# Nanobody substitutions against a PAAR motif-containing protein

The target is a PAAR motif-containing protein from Comamonadaceae.

Target sequence: MTTVVSSEPSAAVIERQTSVVVTREGGKTHVVQQPAPPQVVVTRGIPGPEGKRGPVGPAGDAITVKVGPSPISGHSVVACNAQGELIAADSTIPSHRGAVLGVVADAYSPGDDAVVQTGFVLEHSGWTWAPGPVLVGLAGQLAQAPPAGALFAQVIGQALSATRILIDINPPITLA

Starting nanobody, numbered sequentially like the target: EVQLVESGGGLVQAGGSLRLSCVASGITSPRTENAWYRQPPGNERDWVATIALDTLHYADSVKGRFTVSRDNAKNTLYLQMNSLEPEDTATYYCWDAYDEIWGQGTLVTVSS

Predicted complex (target, then binder):
């Protein structure tokens, strides 16, 4: 049995749980999983009916969560508080480790029902990402390095381009 | 543990101004997001303003009249309230996103 374990220099990217070489007896091979292609075009002018399958974006990787006590800015990374409500995620707040849900595209007021993307591609023309992972920052901001004072580092996606992120919520890593 | 103490409330005539302060103690991490709420007598607590890093948000009812700010060196959050109206009468509470800590409140009464 030849076990092939491919250990390659990774780009500074946490592999998105997708490219795995696994060898079984007799030569096991890794399973390669490709991300779904990006494909969202939102045409304006259509007011959303509420509540139906509206929370599901074109990707189908979305959930609806009621916003908690503070507004959420558009394109923010968000977490769930102890009351099951949405708050801006912050890597300097201990209770947010393990509570990060995803990213919102729109802005929301307290009490709104927000659509949280937990996967697929999110695009924002204001972004200027460098290649590499995107992480939880401060007060809902996304970052490409842990901010000063961060208690955990958590990759939430990969920059596909300057304006596009493949959302992929990874486990947090506690920092010293 | 983090504790928040509001001060600066009191009685003021309509059209007047007041500045509320909220001092945080027990801070072990940088503060990133704070907010002010108010609870009018007999009503639910309503959101007033939020400061998140450099971003400011205001409820529609206070835009242009209230200003939230923060002095990180003093661990103090402020709410400058101008052009006060009787409808602004409420107990004002501060909130910190760190484990969603609330203060005890300070009463503001705006008389005609």
């Amino acid at each position: 049995m030849t076990t092939v374990v491919s250990s390659e220099p990774s780009a500074a990217v946490i592999e998105r749980q997708t490219s795995v070489v696994v060898t079984r007896e007799g030569g096991k091979t890794h399973v390669v999983q490709q991300p779904a292609p990006p494909q969202v075009v939102v045409t304006r002018g259509i007011p959303g009916p509420e509540g139906k399958r509206g929370p599901v974006g074109p990707a189908g990787d979305a959930i609806t969560v009621k916003v908690g006590p503070s507004p959420i800015s558009g394109h923010s990374v968000v977490a769930c508080n102890a009351q099951g409500e949405l708050i801006a995620a912050d890597s300097t707040i201990p209770s947010h480790r393990g509570a990060v849900l995803g990213v919102v595209a729109d802005a929301y007021s307290p009490g709104d029902d927000a659509v949280v993307q937990t996967g697929f591609v999110l695009e924002h023309s204001g972004w200027t990402w460098a290649p590499g992972p995107v992480l939880v920052g401060l007060a809902g901001q996304l970052a490409q390095a842990p901010p000063a004072g961060a208690l955990f580092a958590q990759v939430i996606g990969q920059a596909l381009s300057a304006t596009r992120i493949l959302i992929d919520i990874n486990p947090p890593i506690t920092l010293a | 543990e983090v504790q928040l103490v509001e001060s600066g409330g009191g009685l003021v005539q309509a059209g007047g101004s007041l500045r509320l302060s909220c001092v945080a103690s027990g801070i072990t991490s940088p503060r990133t997001e704070n907010a002010w709420y108010r609870q009018p007598p007999g009503n639910e607590r309503d959101w007033v303003a939020t400061i998140a890093l450099d971003t400011l948000h205001y409820a529609d009812s206070v835009k242009g009249r209230f200003t939230v700010s923060r002095d990180n060196a003093k661990n103090t959050l402020y709410l400058q309230m101008n052009s006060l109206e009787p409808e602004d009468t409420a107990t004002y509470y501060c909130w910190d996103a760190y484990d969603e800590i609330w203060g005890q409140g300070t009463l503001v009464t705006v008389s005609s």

All structures and outcomes described here are computed predictions, and none has been measured.

## Round 1: W95→F

The nanobody's CDR3 substitution W95→F is far inferior to the starting design by the score. W95 lies against the target's P69 and S70, whereas the variant cannot be placed reliably on the target. Aromatic faces pair well with proline rings, but phenylalanine may be too small to cover this loop as tryptophan does.

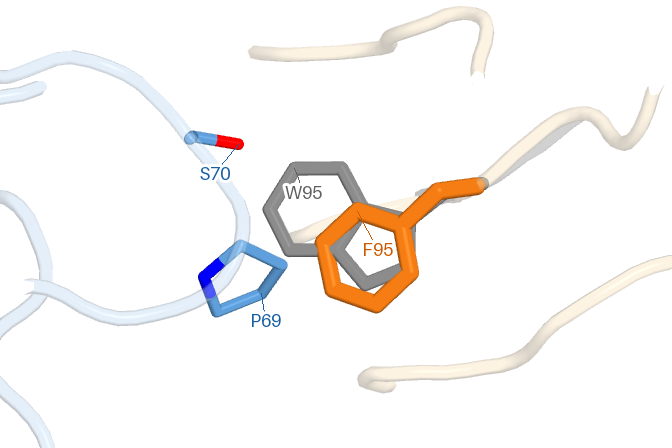
W95→F beside target P69 and S70, with the old side chain gray, the new one orange and target residues blue. Throughout, dashed lines are the polar contacts of just the one model drawn; some don't hold up in repeat predictions, and the text doesn't count them.

## Round 2: A97→Y

With A97→Y in CDR3, the design is far inferior by the score. The alanine only grazes the target's I93, and with tyrosine the binding mode becomes uncertain. Light contact need not mean spare room, and this position may require a very small side chain.

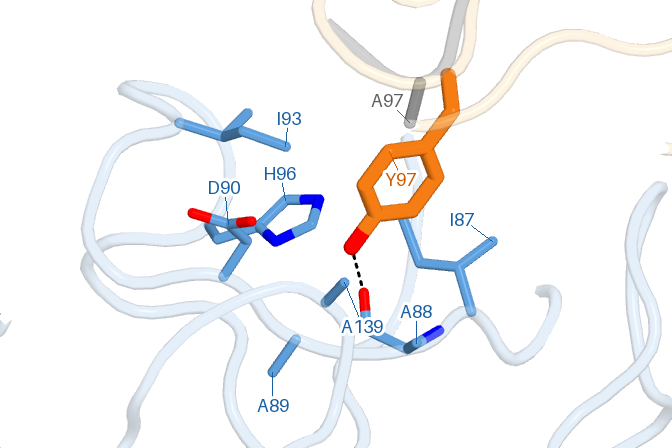
A97→Y with target I87 to D90, I93, H96 and A139.

## Round 3: T50→P

By the score, T50→P in CDR2 is much inferior to the running best, still the starting design. T50 hydrogen-bonds to the target's S70 and rests against P71, but no dependable complex emerges with proline. Proline lacks the hydroxyl and constrains the backbone, and either could be responsible.

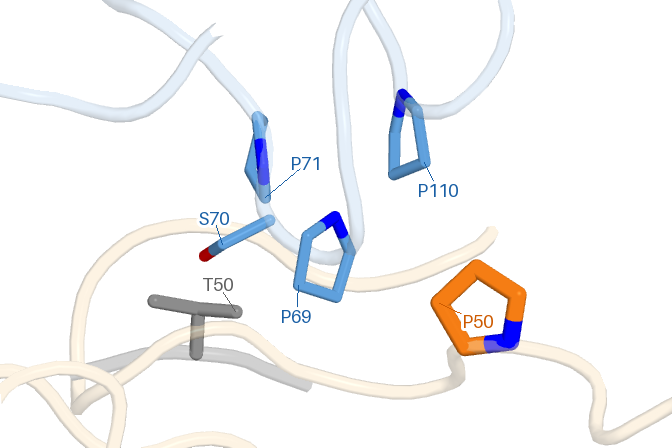
T50→P, superposed, with target P69, S70, P71 and P110.

## Round 4: A97→T

A97→T also proves far inferior by the score. Alanine's faint contact with the target's I93 gives way to an unsettled prediction. Threonine is much smaller than tyrosine, yet neither is tolerated, which suggests that even modest added bulk crowds the site or reshapes CDR3.

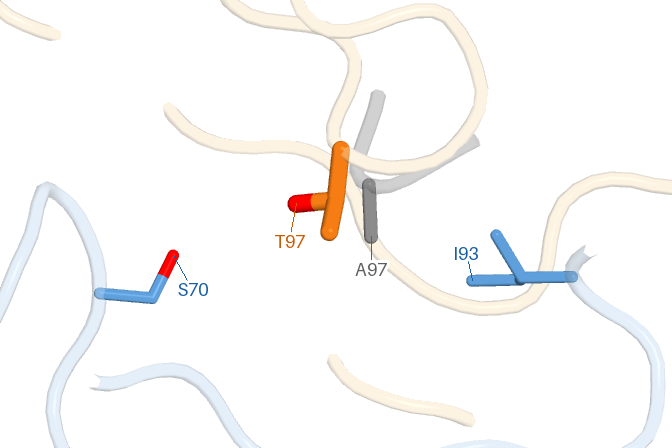
A97→T near target S70 and I93.

## Round 5: Y98→W

The CDR3 substitution Y98→W gives a design far inferior by the score. Y98 leans on the target's I93 and P94, a nonpolar patch suited to a ring, but the variant has no trustworthy placement. Tryptophan keeps the aromatic character, so its larger outline or missing hydroxyl may be the difficulty.

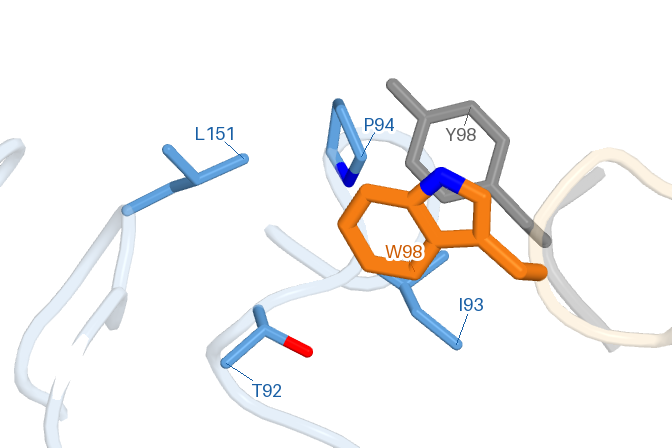
Y98→W with target T92, I93, P94 and L151.

## Round 6: Y98→K

Y98→K is likewise much inferior by the score. Tyrosine's contacts with the target's I93 and P94 have no reliable counterpart in the variant. A flexible, positively charged chain is probably a poor replacement for a rigid ring on this patch.

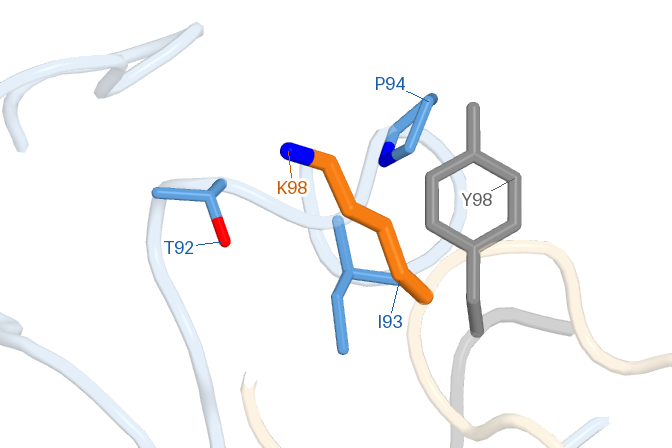
Y98→K beside target T92, I93 and P94.

## Round 7: D99→Y

The score marks D99→Y in CDR3 as far inferior. D99 merely brushes the target's S95, yet tyrosine leaves the nanobody's placement in doubt. So slight a contact does not explain the result, though aspartate might help shape the loop.

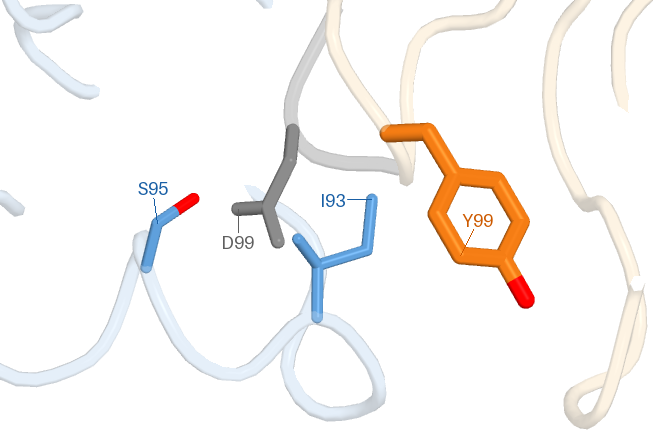
D99→Y near target I93 and S95.

## Round 8: T32→V

In CDR1, T32→V is inferior by the score, and by a wide margin. T32 hydrogen-bonds to the target's D90 and sits against D90 and L138, while the valine variant yields no convincing complex. Valine has nearly the same shape, with a methyl in place of the hydroxyl, so the lost hydrogen bond is the likeliest cause.

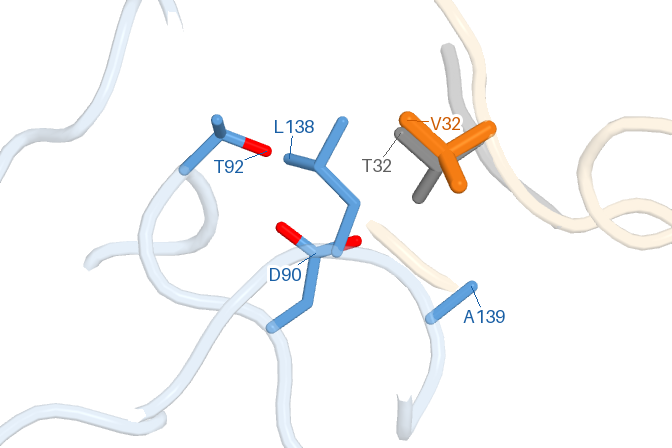
T32→V, superposed, with target D90, T92, L138 and A139.

## Round 9: E100→I

The CDR3 substitution E100→I comes out far inferior by the score. E100 lies against the target's N81 and hydrogen-bonds to it, but isoleucine leaves the arrangement unresolved. A branched hydrocarbon probably suits this polar neighbor less well than a carboxylate does.

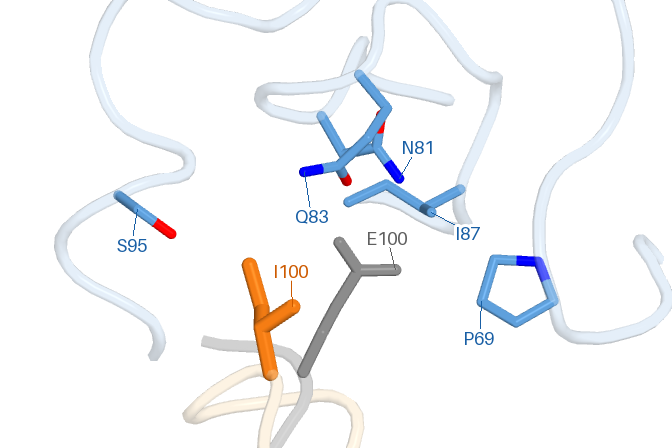
E100→I, superposed, with target P69, N81, Q83, I87 and S95.

## Round 10: Y98→L

By the score, Y98→L is far inferior. Leucine could in principle take over tyrosine's nonpolar contacts with the target's I93 and P94, yet no reliable complex is predicted. Together with tryptophan and lysine, it suggests that the site favors tyrosine's particular shape and chemistry over general hydrophobicity.

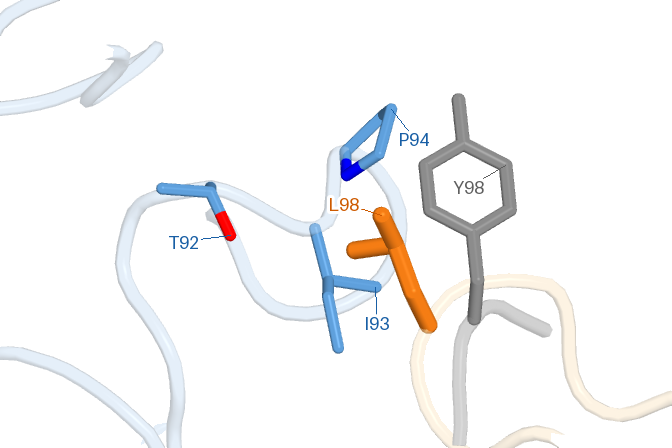
Y98→L, superposed, with target T92, I93 and P94.

## Round 11: A52→S

A52→S in CDR2 is about level with the running best by the score, and is not carried forward. Alanine and serine both make only glancing contact with the target's A139. The added hydroxyl appears to be accommodated without finding a useful partner.

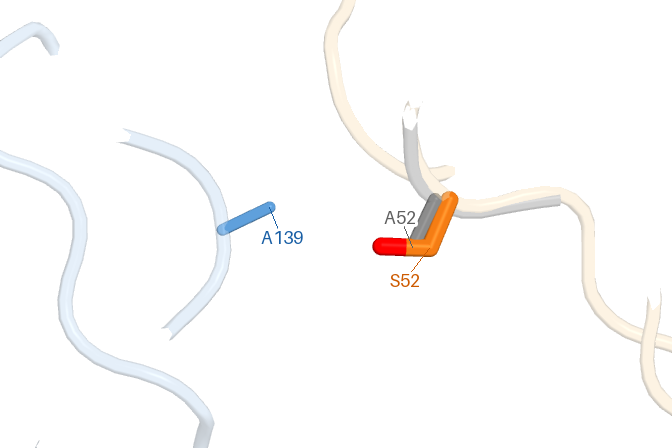
A52→S next to target A139.

## Round 12: E100→P

E100→P leaves the design much inferior by the score. Glutamate's hydrogen bond to the target's N81 is not available to proline's ring, and the variant's placement is uncertain. Like isoleucine, proline removes the carboxylate, and it may also distort the end of CDR3.

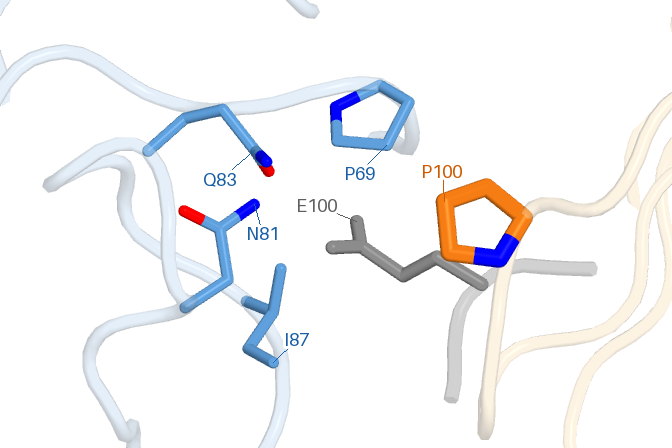
E100→P, superposed, with target P69, N81, Q83 and I87.

## Round 13: H57→K

With H57→K in CDR2, the nanobody is far inferior by the score. Histidine's ring rests on the target's P71, whereas lysine gives no settled binding mode. The proline probably favors a flat partner, which a flexible, charged chain cannot provide.

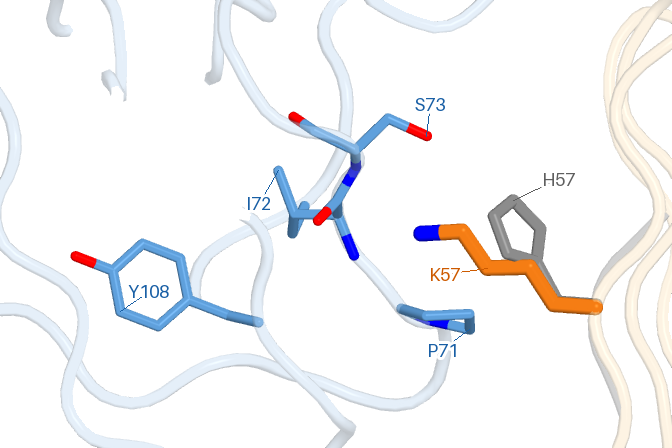
H57→K, superposed, with target P71, I72, S73 and Y108.

## Round 14: L53→W

The CDR2 substitution L53→W is much inferior by the score. L53 nestles among the target's L138, A139 and Q141, but with tryptophan the complex is poorly defined. The patch is largely nonpolar, so the double ring may simply be too bulky for it.

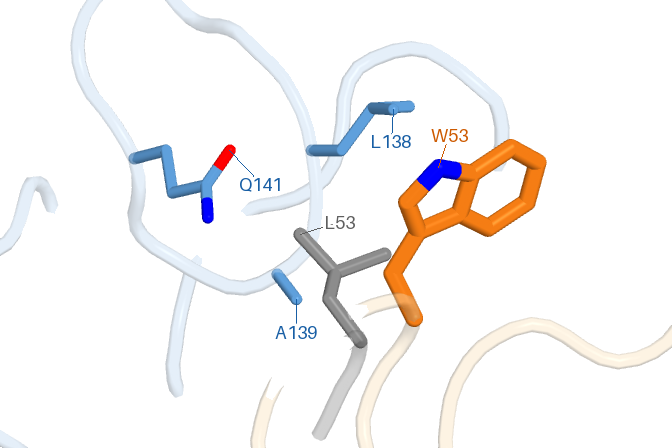
L53→W with target L138, A139 and Q141.

## Round 15: S29→L

The score rates S29→L in CDR1 as far inferior. S29 just reaches the target's T92, and the leucine variant cannot be positioned with confidence. That marginal contact does not account for so large an effect.

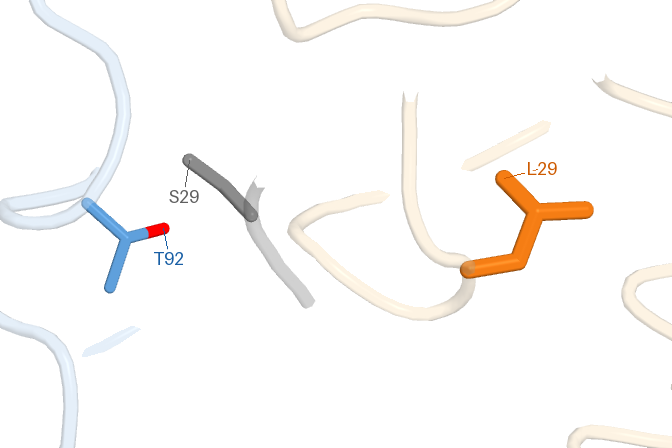
S29→L, superposed, near target T92.

## Round 16: H57→F

H57→F is superior by the score and becomes the running best. Phenylalanine rests on the target's P71 just as histidine does, so the gain involves no new partner. Its larger, less polar ring probably matches the proline better, which also fits the poor showing of lysine here.

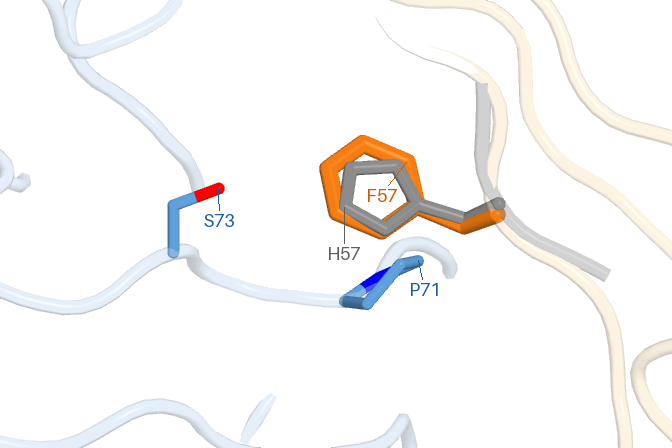
H57→F beside target P71 and S73.

## Round 17: L53→E

Added to the running best, which now carries F57, L53→E is far inferior by the score. Leucine's contacts with the target's L138, A139 and Q141 give way to an unreliable prediction. Holding a charge against a mostly nonpolar patch is likely to be costly. Taken with tryptophan, this suggests that both size and hydrophobicity matter here.

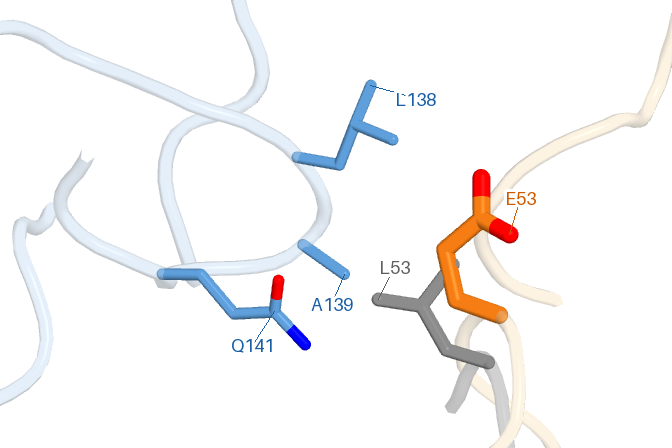
L53→E with target L138, A139 and Q141.

## Round 18: E100→D

By the score, E100→D is superior to the running best and is kept alongside F57. The shorter side chain gives up the hydrogen bond to the target's N81 and only skims N81 and Q83, while the nanobody's framework residue W102 gains contact with the target's P69.

That hydrogen bond is evidently dispensable in the prediction. Since isoleucine and proline both fare badly, the position seems to favor an acidic or at least polar residue. Shortening it may let W102 settle against P69.

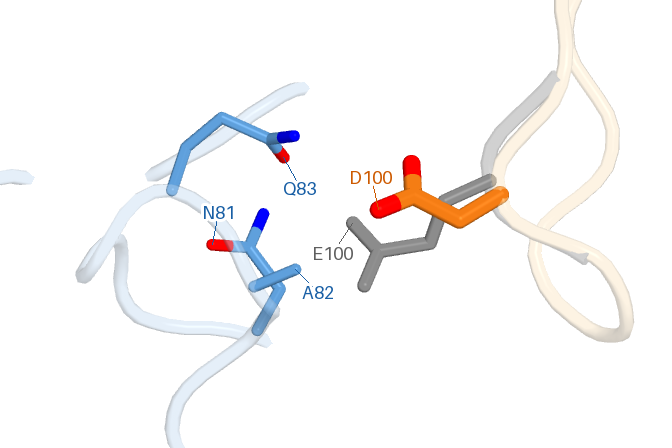
E100→D, superposed, with target N81, A82 and Q83.

## The final design

The best design overall carries H57→F and E100→D. It is far superior to the starting nanobody by the score, and its interface is predicted with confidence.

Final sequence: EVQLVESGGGLVQAGGSLRLSCVASGITSPRTENAWYRQPPGNERDWVATIALDTLFYADSVKGRFTVSRDNAKNTLYLQMNSLEPEDTATYYCWDAYDDIWGQGTLVTVSS

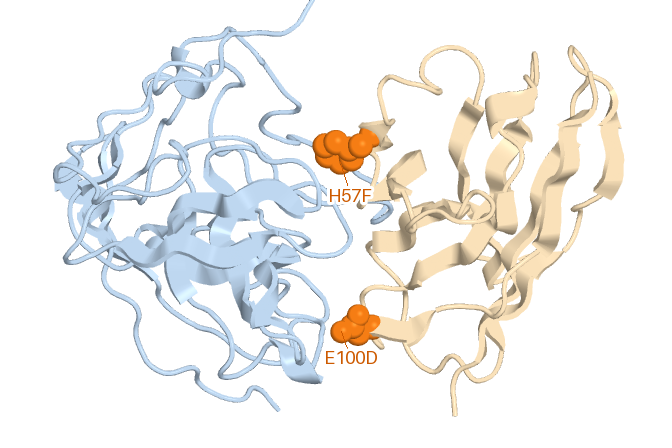
The whole final complex, with the target pale blue, the nanobody pale orange and the side chains that differ from the start as orange spheres.

## What this target wants from a binder

The predictions favor aromatic rings around the target's P69–S70–P71 loop. The nanobody's Y37, W95 and W102 meet P69, while W47 and F57 meet P71, with W47 also reaching P110. The particular ring matters: tryptophan is preferred to phenylalanine at 95, and phenylalanine to histidine at 57.

Hydrogen bonds accompany these rings. The nanobody's E33 and T50 bond to the target's S70, and Y37 to the backbone of P69, although E33 and Y37 are never varied. Elsewhere, T32 bonds to the target's D90 and appears to need its hydroxyl.

Two other target patches favor closely matched side chains: tyrosine at nanobody position 98 for I93 and P94, and leucine at 53 for L138, A139 and Q141. At nanobody position 100, near the target's N81 and Q83, a short acidic residue does best among those tried.

The predictions disfavor charge in place of the nonpolar contacts at nanobody positions 53, 57 and 98, larger rings at 53 and 98, proline at 50 or 100, and isoleucine at 100. They also argue against treating light contact as an invitation to add bulk. Serine is tolerated at 52, but the larger residues tried at 29, 97 and 99 all bring steep predicted losses.